# Antibody design against a Macrococcus helix-turn-helix regulator

The surface covered by the binder in this study is built from helices and adjoining loops, and it mixes charged side chains with aliphatic and aromatic ones. It belongs to a helix-turn-helix transcriptional regulator from Macrococcus, and the sequence used may be a single domain of that protein.

Target sequence: MDLIKPPNLKLKQYMIEHDIKQKELAKVLGITQSLFSQKINENRSTFSLEEVRLLCAYLGLNMHEYFFEENVPKLGLKIKED

The binder is an antibody Fv, made of the variable domains of a heavy chain (HC) and a light chain (LC).

Starting design: VH: QVQLQESGAEVMKPGASVKISCKATGYTSNKLFIEWVKQRPGHGLEWIGEIVMLFWYTYYNEKFKGKATFTADTSSNTAYMQLSSLTSEDSAVYYCARMFTSPGYWGQGTTLTVSS VL: DIELTQSPATLSVTPGDSVSLSCRASQSIEDDLHWYQQKSHESPRLLIKYATRLISGIPSRFSGSGSGTDFTLSINSVETEDFGMYFCQQVDDNPNTFGGGTKLEIK

Computed backbone of the complex, before any changes:
Amino acid sequence: MDLIKPPNLKLKQYMIEHDIKQKELAKVLGITQSLFSQKINENRSTFSLEEVRLLCAYLGLNMHEYFFEENVPKLGLKIKED
Amino acid sequence: QVQLQESGAEVMKPGASVKISCKATGYTSNKLFIEWVKQRPGHGLEWIGEIVMLFWYTYYNEKFKGKATFTADTSSNTAYMQLSSLTSEDSAVYYCARMFTSPGYWGQGTTLTVSS
Amino acid sequence: DIELTQSPATLSVTPGDSVSLSCRASQSIEDDLHWYQQKSHESPRLLIKYATRLISGIPSRFSGSGSGTDFTLSINSVETEDFGMYFCQQVDDNPNTFGGGTKLEIK
């Protein structure tokens, strides 16, 4: 059971499944890859609403599903493997 | 399946302007990211720039600033590129493309001929 | 702008030969390189993204290698439908420039 979830997990999973690099999405947002990494990991930065709208428009994603369904507080935990 | 359908071939006189269309069909994403590419024999492929239809986000290669202008009609999922002040160097095949996903998608190309 | 130099300009081969096409970048672009095929009177088709990642539906005889500045597209046992132009494109920085192309033609 996961007690802590990484930020933007659905987006990260989508990027892995579709071979989408952070550089590609950073280009869409007009920011550096370093800043994109900070935003996607919520390391002293987060995506603005405009950035969320741009990412969802570019990728064809449902904004509510990928950015607003996470009502569980962010928790730190290593994933248990069976 | 996604298809990008460009407008037909054009023959234009120097000094005129032309507007090339690129209509996306077969996919529900009405928030298209469209890139534009120029191809001339001997000059290969040149990236002109890009547009995100929904947010009016555009970026132009400096080489084409002032030459190309991107617009869009989100209700018809159509992107447009206008080329102004045409010269013989603008004679080329112009592609619209959607390269953000795998596989990428390219229009069939629009041949522009500029001659007196 | 990042320049991409493709070599050779033309490569003449017999079906069944294995070939390698080169693309060299003027500065490091990591693995941010795509390969395209363009047959006569057709639009380009993406073969490989990010230097090595074969696009779904592209035959496995195509492969890509390299990183940094030197990249190679390999075709193992060329088939008749493989003749045409091959372009590389860098996607590391805007403008996303293309190489000049390599023409693969029948000997």

Residues are numbered sequentially along each chain, without an antibody numbering scheme. Binder residues carry the prefix HC or LC. All structures are computed, and every statement about binding comes from a prediction of the interface, with nothing measured.

Each variant is built on the reference, meaning the leading design at that point, and is compared with it. The first reference is the starting design, which the modelling cannot place on the target with any certainty.

## 1. HC S29N/LC D92P

With HC S29N/LC D92P, predicted affinity is essentially unchanged. The first mutation exchanges a hydroxyl for an amide in CDR-H1, and the second replaces a negative charge in CDR-L3 with a rigid proline. Neither position has dependable contacts before or after, so there is no interface chemistry to interpret. The starting design remains the reference.

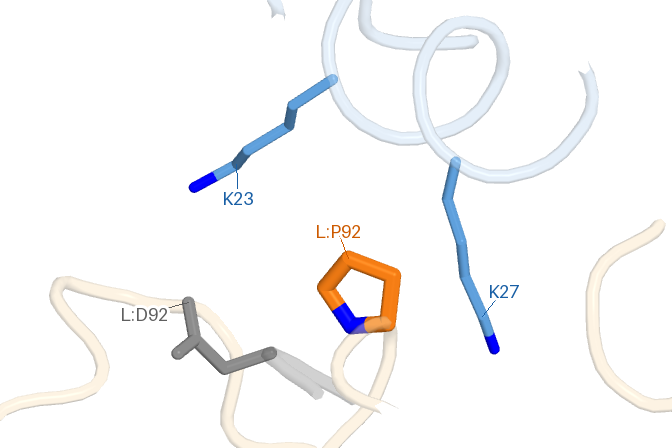
LC D92P near target K23 and K27, with the old binder laid onto the new pose; in the close-ups, the old side chain is gray, the new one orange and target residues blue. These views use one predicted model apiece and draw its polar contacts as dashes; the text follows the consensus of the predictions, so the two can differ.

## 2. HC Y57R

HC Y57R leaves predicted affinity about where it was. The original tyrosine in CDR-H2 has no reliable placement. The arginine is modelled against target L29, hydrogen bonding to its backbone, and forms a salt bridge with target E50. Plausible local contacts do not guarantee a better interface overall, and the mutation is not kept.

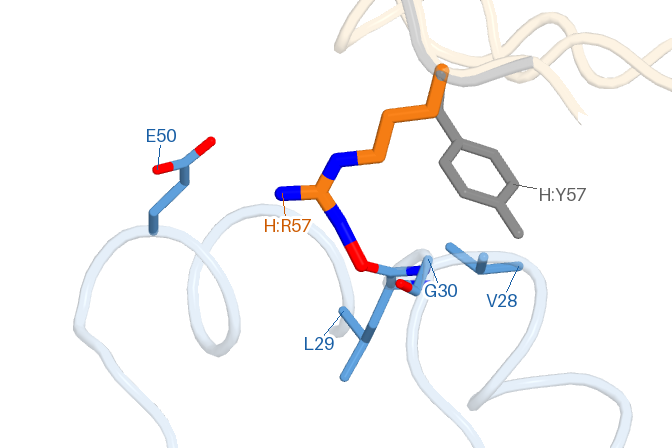
HC Y57R with target V28, L29, G30 and E50, the old binder laid onto the new pose.

## 3. LC Y50H/LC N96I

Predicted affinity is lower for LC Y50H/LC N96I. A smaller, more polar ring replaces tyrosine in CDR-L2, while a branched hydrocarbon replaces an amide in CDR-L3. The binding geometry is uncertain in both designs, so contacts cannot explain the loss, and neither mutation can be singled out. Both are discarded.

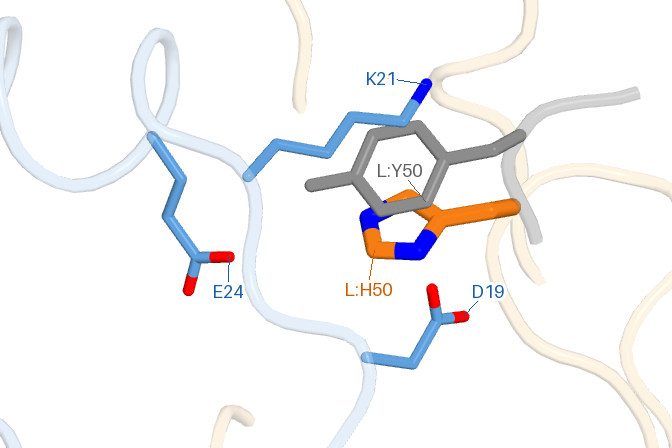
LC Y50H with target D19, K21 and E24.

## 4. LC D92M

LC D92M gives a lower predicted affinity. A flexible, nonpolar side chain takes the place of an aspartate in CDR-L3, and the Fv still has no settled position. Charge loss alone is an incomplete explanation, since the proline of variant 1 also removes this charge, alongside another mutation, at no evident cost. The aspartate stays.

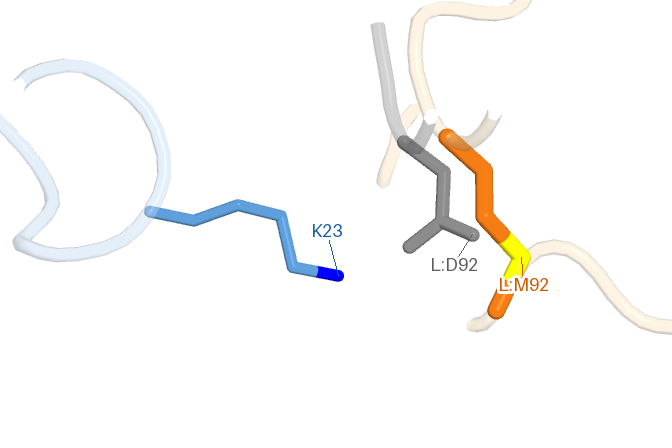
LC D92M with target K23.

## 5. LC E30S

For LC E30S, predicted affinity shows no appreciable change. This CDR-L1 mutation shortens the side chain and removes its negative charge. Neither glutamate nor serine can be assigned a trustworthy partner on the target, and the starting design continues as the reference.

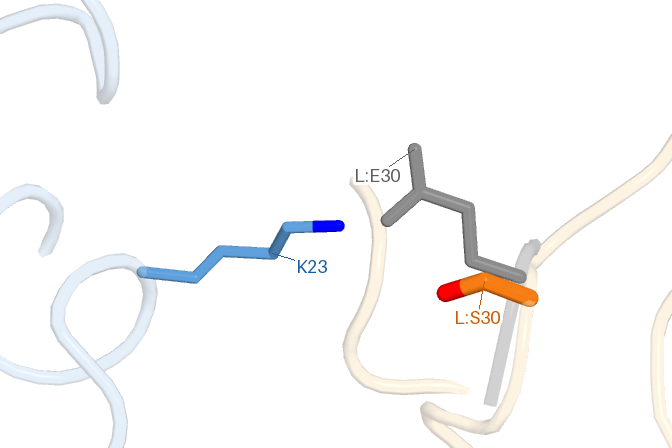
LC E30S with target K23.

## 6. HC K31R/HC V52L

HC K31R/HC V52L has a much higher predicted affinity. Where the earlier lysine and valine had no defined contacts, HC R31 in CDR-H1 now lies against target I20, Y58 and L59 and forms a salt bridge with target E24. HC L52 in CDR-H2 also rests against target Y58.

Arginine keeps the positive charge of lysine but spreads it over a flat guanidinium group, which can pair with a carboxylate and lie along nonpolar surfaces. Leucine reaches farther than valine. Both properties plausibly suit an exposed tyrosine near an acidic residue, although this variant cannot divide the credit. It becomes the reference.

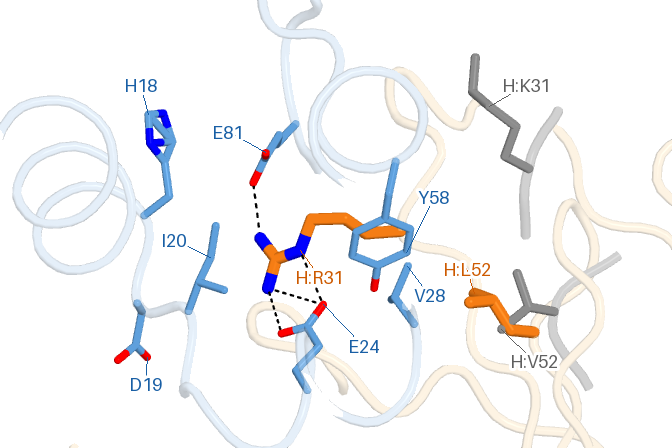
HC K31R/HC V52L with target residues including I20, E24, V28 and Y58, the old binder laid onto the new pose.

## 7. HC N30I/HC R31K

Predicted affinity is lower with HC N30I/HC R31K, both in CDR-H1. In the reference, HC N30 hydrogen bonds to the backbone of target A57 and touches target Y58. Isoleucine has no polar side-chain group and makes no lasting contact. The lysine at HC 31 bonds to the A57 backbone but gives up the arginine's contacts, including the salt bridge to target E24.

The Fv also shifts, and HC F55 loses touch with target Y58. The loop appears to lose its grip around that tyrosine, through either mutation or both. Neither is retained.

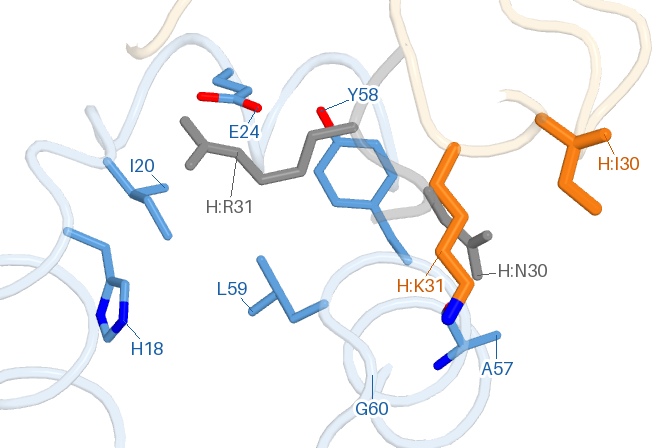
HC N30I/HC R31K with target residues including I20, E24, A57 and Y58.

## 8. HC Y57R/LC N94D

The pair HC Y57R/LC N94D yields a higher predicted affinity. HC Y57 lies against target K27, whereas the arginine hydrogen bonds to the backbone of target K27 and V28 and contacts target G30. In CDR-L3, LC N94 only grazes target K27, while the similarly sized aspartate forms a salt bridge with it.

Backbone carbonyls near the end of a helix often lack partners, which may suit arginine, and aspartate complements the lysine's charge. Elsewhere, HC E50 gains contact with target K27, and HC L54 with target A57 and Y58. HC R31 parts from target L59, and HC F55 from target Y58.

HC Y57R alone is neutral in variant 2, but on a different background, so the share of each mutation here is unknown. Both enter the reference.

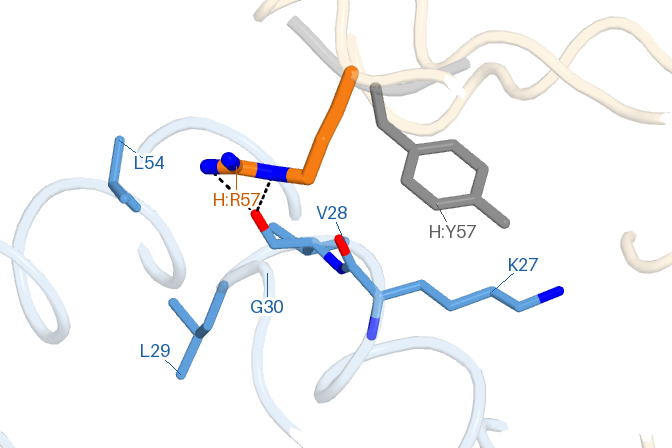
HC Y57R with target K27, V28, L29, G30 and L54.

## 9. HC F55W/LC D94Q

With HC F55W/LC D94Q, predicted affinity is much lower. The phenylalanine in CDR-H2 contacts target V28 and L54, while the larger tryptophan contacts target E50 and L54. The neutral glutamine at LC 94 cannot keep the salt bridge and merely brushes target K27.

The binder moves on the target, HC N30 loses its hold on target A57 and Y58, and HC R31 separates from target I20. Extra bulk, the missing charge or both could cause this disruption. The reference stands.

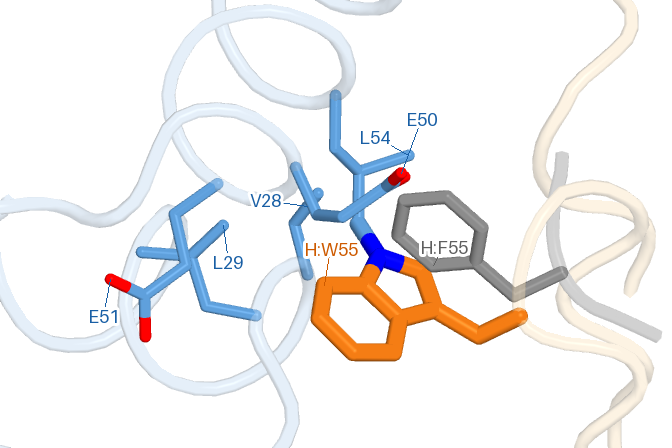
HC F55W with target V28, L29, E50, E51 and L54, the old binder laid onto the new pose.

## 10. HC F55N

Predicted affinity is higher for HC F55N. The phenylalanine sits against target V28 and L54, which the small, polar asparagine hardly reaches. Its neighbor HC L54 gains contact with target L54, while HC R57 loses its hydrogen bond to the target K27 backbone.

One inference is that a large ring at HC 55 hinders the neighboring leucine from settling against the helix. That fits the tryptophan of variant 9 as well, though a second mutation clouds that comparison. HC F55N is carried forward into the reference.

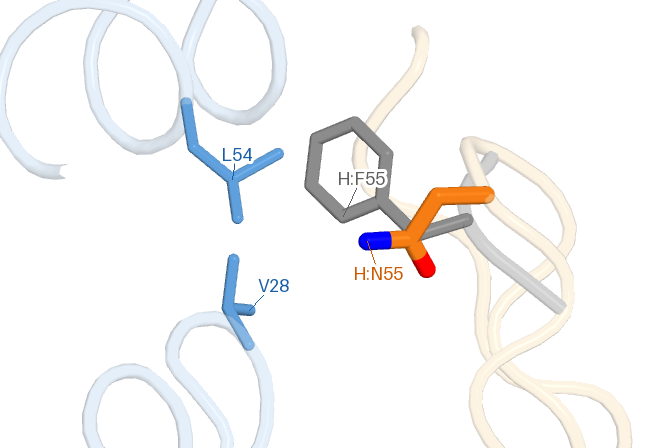
HC F55N with target V28 and L54.

## 11. HC T101N

HC T101N makes little difference to predicted affinity. Neither threonine nor asparagine at this CDR-H3 position engages the target consistently, so the exchange of small polar groups probably has little to act on. The threonine is retained.

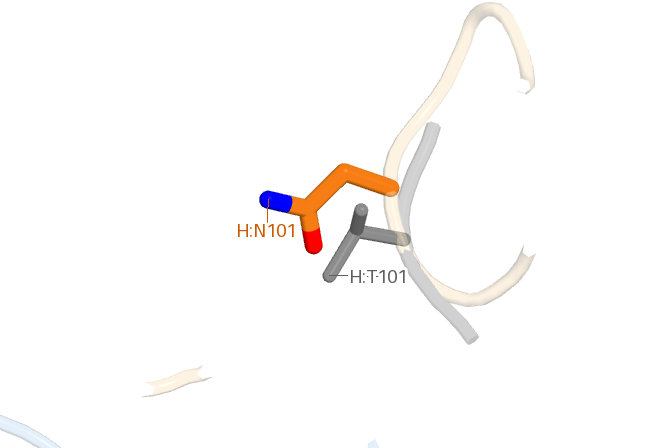
HC T101N, with no target residue close enough to be drawn.

## 12. HC R31K

On its own, HC R31K results in lower predicted affinity. The arginine contacts target I20 and Y58, forms a salt bridge with target E24, and shares a backbone-to-backbone hydrogen bond with Y58. Lysine keeps only the nonpolar contact with Y58. Next door, HC N30 loses both its bond to the target A57 backbone and its contact with Y58.

This variant isolates a mutation that variants 6 and 7 test only in pairs. Positive charge alone is insufficient, and the reach and shape of arginine probably help to position the loop. The reference keeps HC R31.

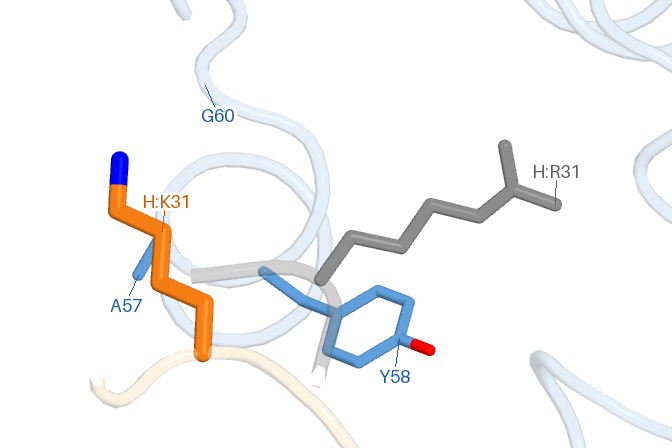
HC R31K with target A57, Y58 and G60, the old binder laid onto the new pose.

## 13. LC K49H

Predicted affinity stays roughly level with LC K49H. The framework lysine touches target D19 and forms a salt bridge with it, whereas the shorter, mostly neutral histidine has no persistent contact. The bridge may be dispensable because LC R53 also pairs with D19 in the reference. The mutation is not adopted.

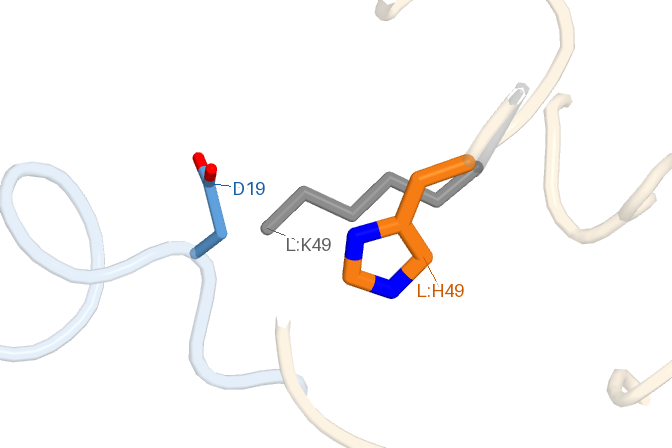
LC K49H with target D19.

## 14. HC S102K/LC T52S

HC S102K/LC T52S is comparable to the reference in predicted affinity. One mutation adds a positive charge to CDR-H3, and the other removes a methyl group from CDR-L2. Neither position holds a stable contact before or after, which probably accounts for the indifference. The reference is unchanged.

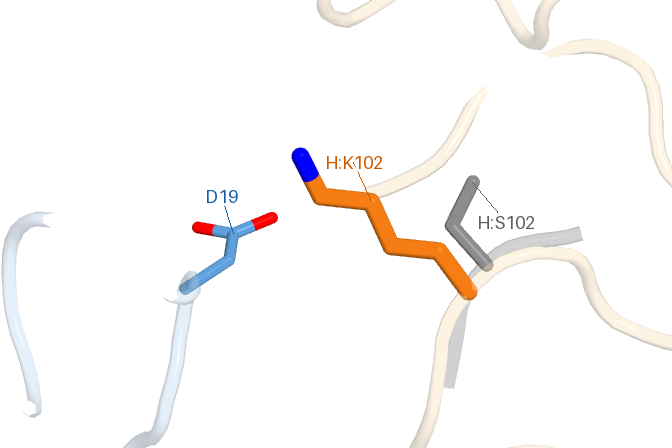
HC S102K with target D19.

## 15. HC F33L

Much lower predicted affinity follows from HC F33L. The phenylalanine in CDR-H1 lies against target K27, V28 and Y58, while leucine retains only a glancing contact with Y58. A new contact between LC D32 and target K23 does not compensate. Since both side chains are hydrophobic, the broad, flat ring is probably what lets this position span the patch. HC F33 stays.

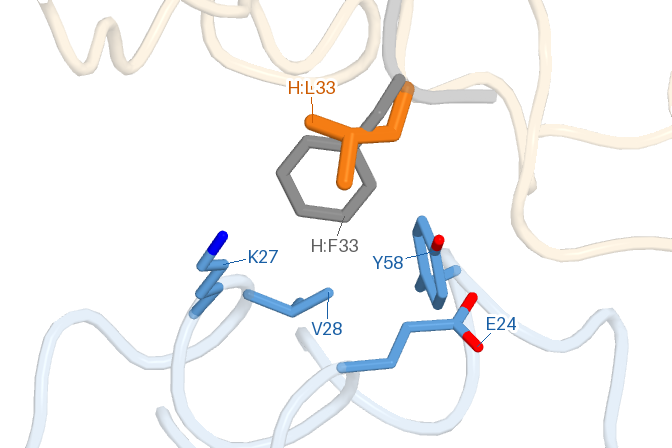
HC F33L with target E24, K27, V28 and Y58.

## The final design

The best design overall is variant 10, which carries HC K31R/V52L/F55N/Y57R and LC N94D. Its predicted affinity is much higher than that of the starting design, and its interface is modelled with confidence.

Final design: VH: QVQLQESGAEVMKPGASVKISCKATGYTSNRLFIEWVKQRPGHGLEWIGEILMLNWRTYYNEKFKGKATFTADTSSNTAYMQLSSLTSEDSAVYYCARMFTSPGYWGQGTTLTVSS VL: DIELTQSPATLSVTPGDSVSLSCRASQSIEDDLHWYQQKSHESPRLLIKYATRLISGIPSRFSGSGSGTDFTLSINSVETEDFGMYFCQQVDDDPNTFGGGTKLEIK

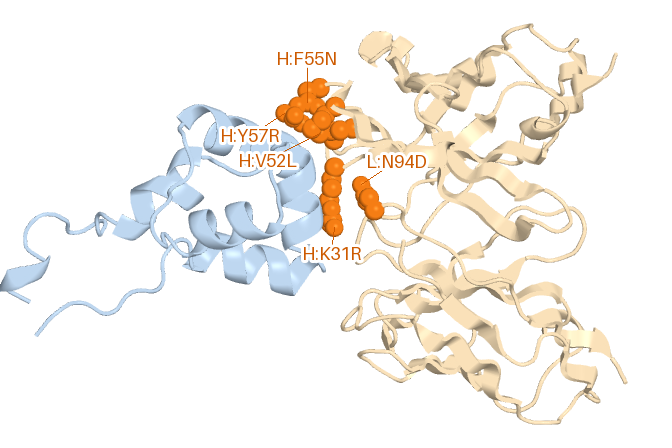
The whole final complex, with the target pale blue, the binder pale orange and side chains that differ from the start shown as orange spheres.

## What this target wants from a binder

The predictions favor close coverage of the nonpolar patch around target V28, L54, A57 and Y58. The clearest evidence, from single mutations, supports an aromatic ring at HC 33, arginine at HC 31 reaching target E24, and a small polar residue in place of phenylalanine at HC 55. Leucines at HC 52 and HC 54 complete the modelled packing. HC N30, R57 and Y59 donate hydrogen bonds to the target backbone, though their individual contributions are not established.

The neighboring lysines appear to suit acidic partners. Target K27 pairs with HC E50 and LC D94, target K23 with LC D32 and D92, and target K21 with LC D31 and D32. Target D19 meets basic residues, of which LC K49 seems replaceable.

The predictions argue against leucine at HC 33, lysine at HC 31, and added bulk at HC 55 combined with loss of the charge at LC 94. The substitutions tried at HC 101, HC 102 and LC 52, which lack lasting target contacts, offer no predicted gain.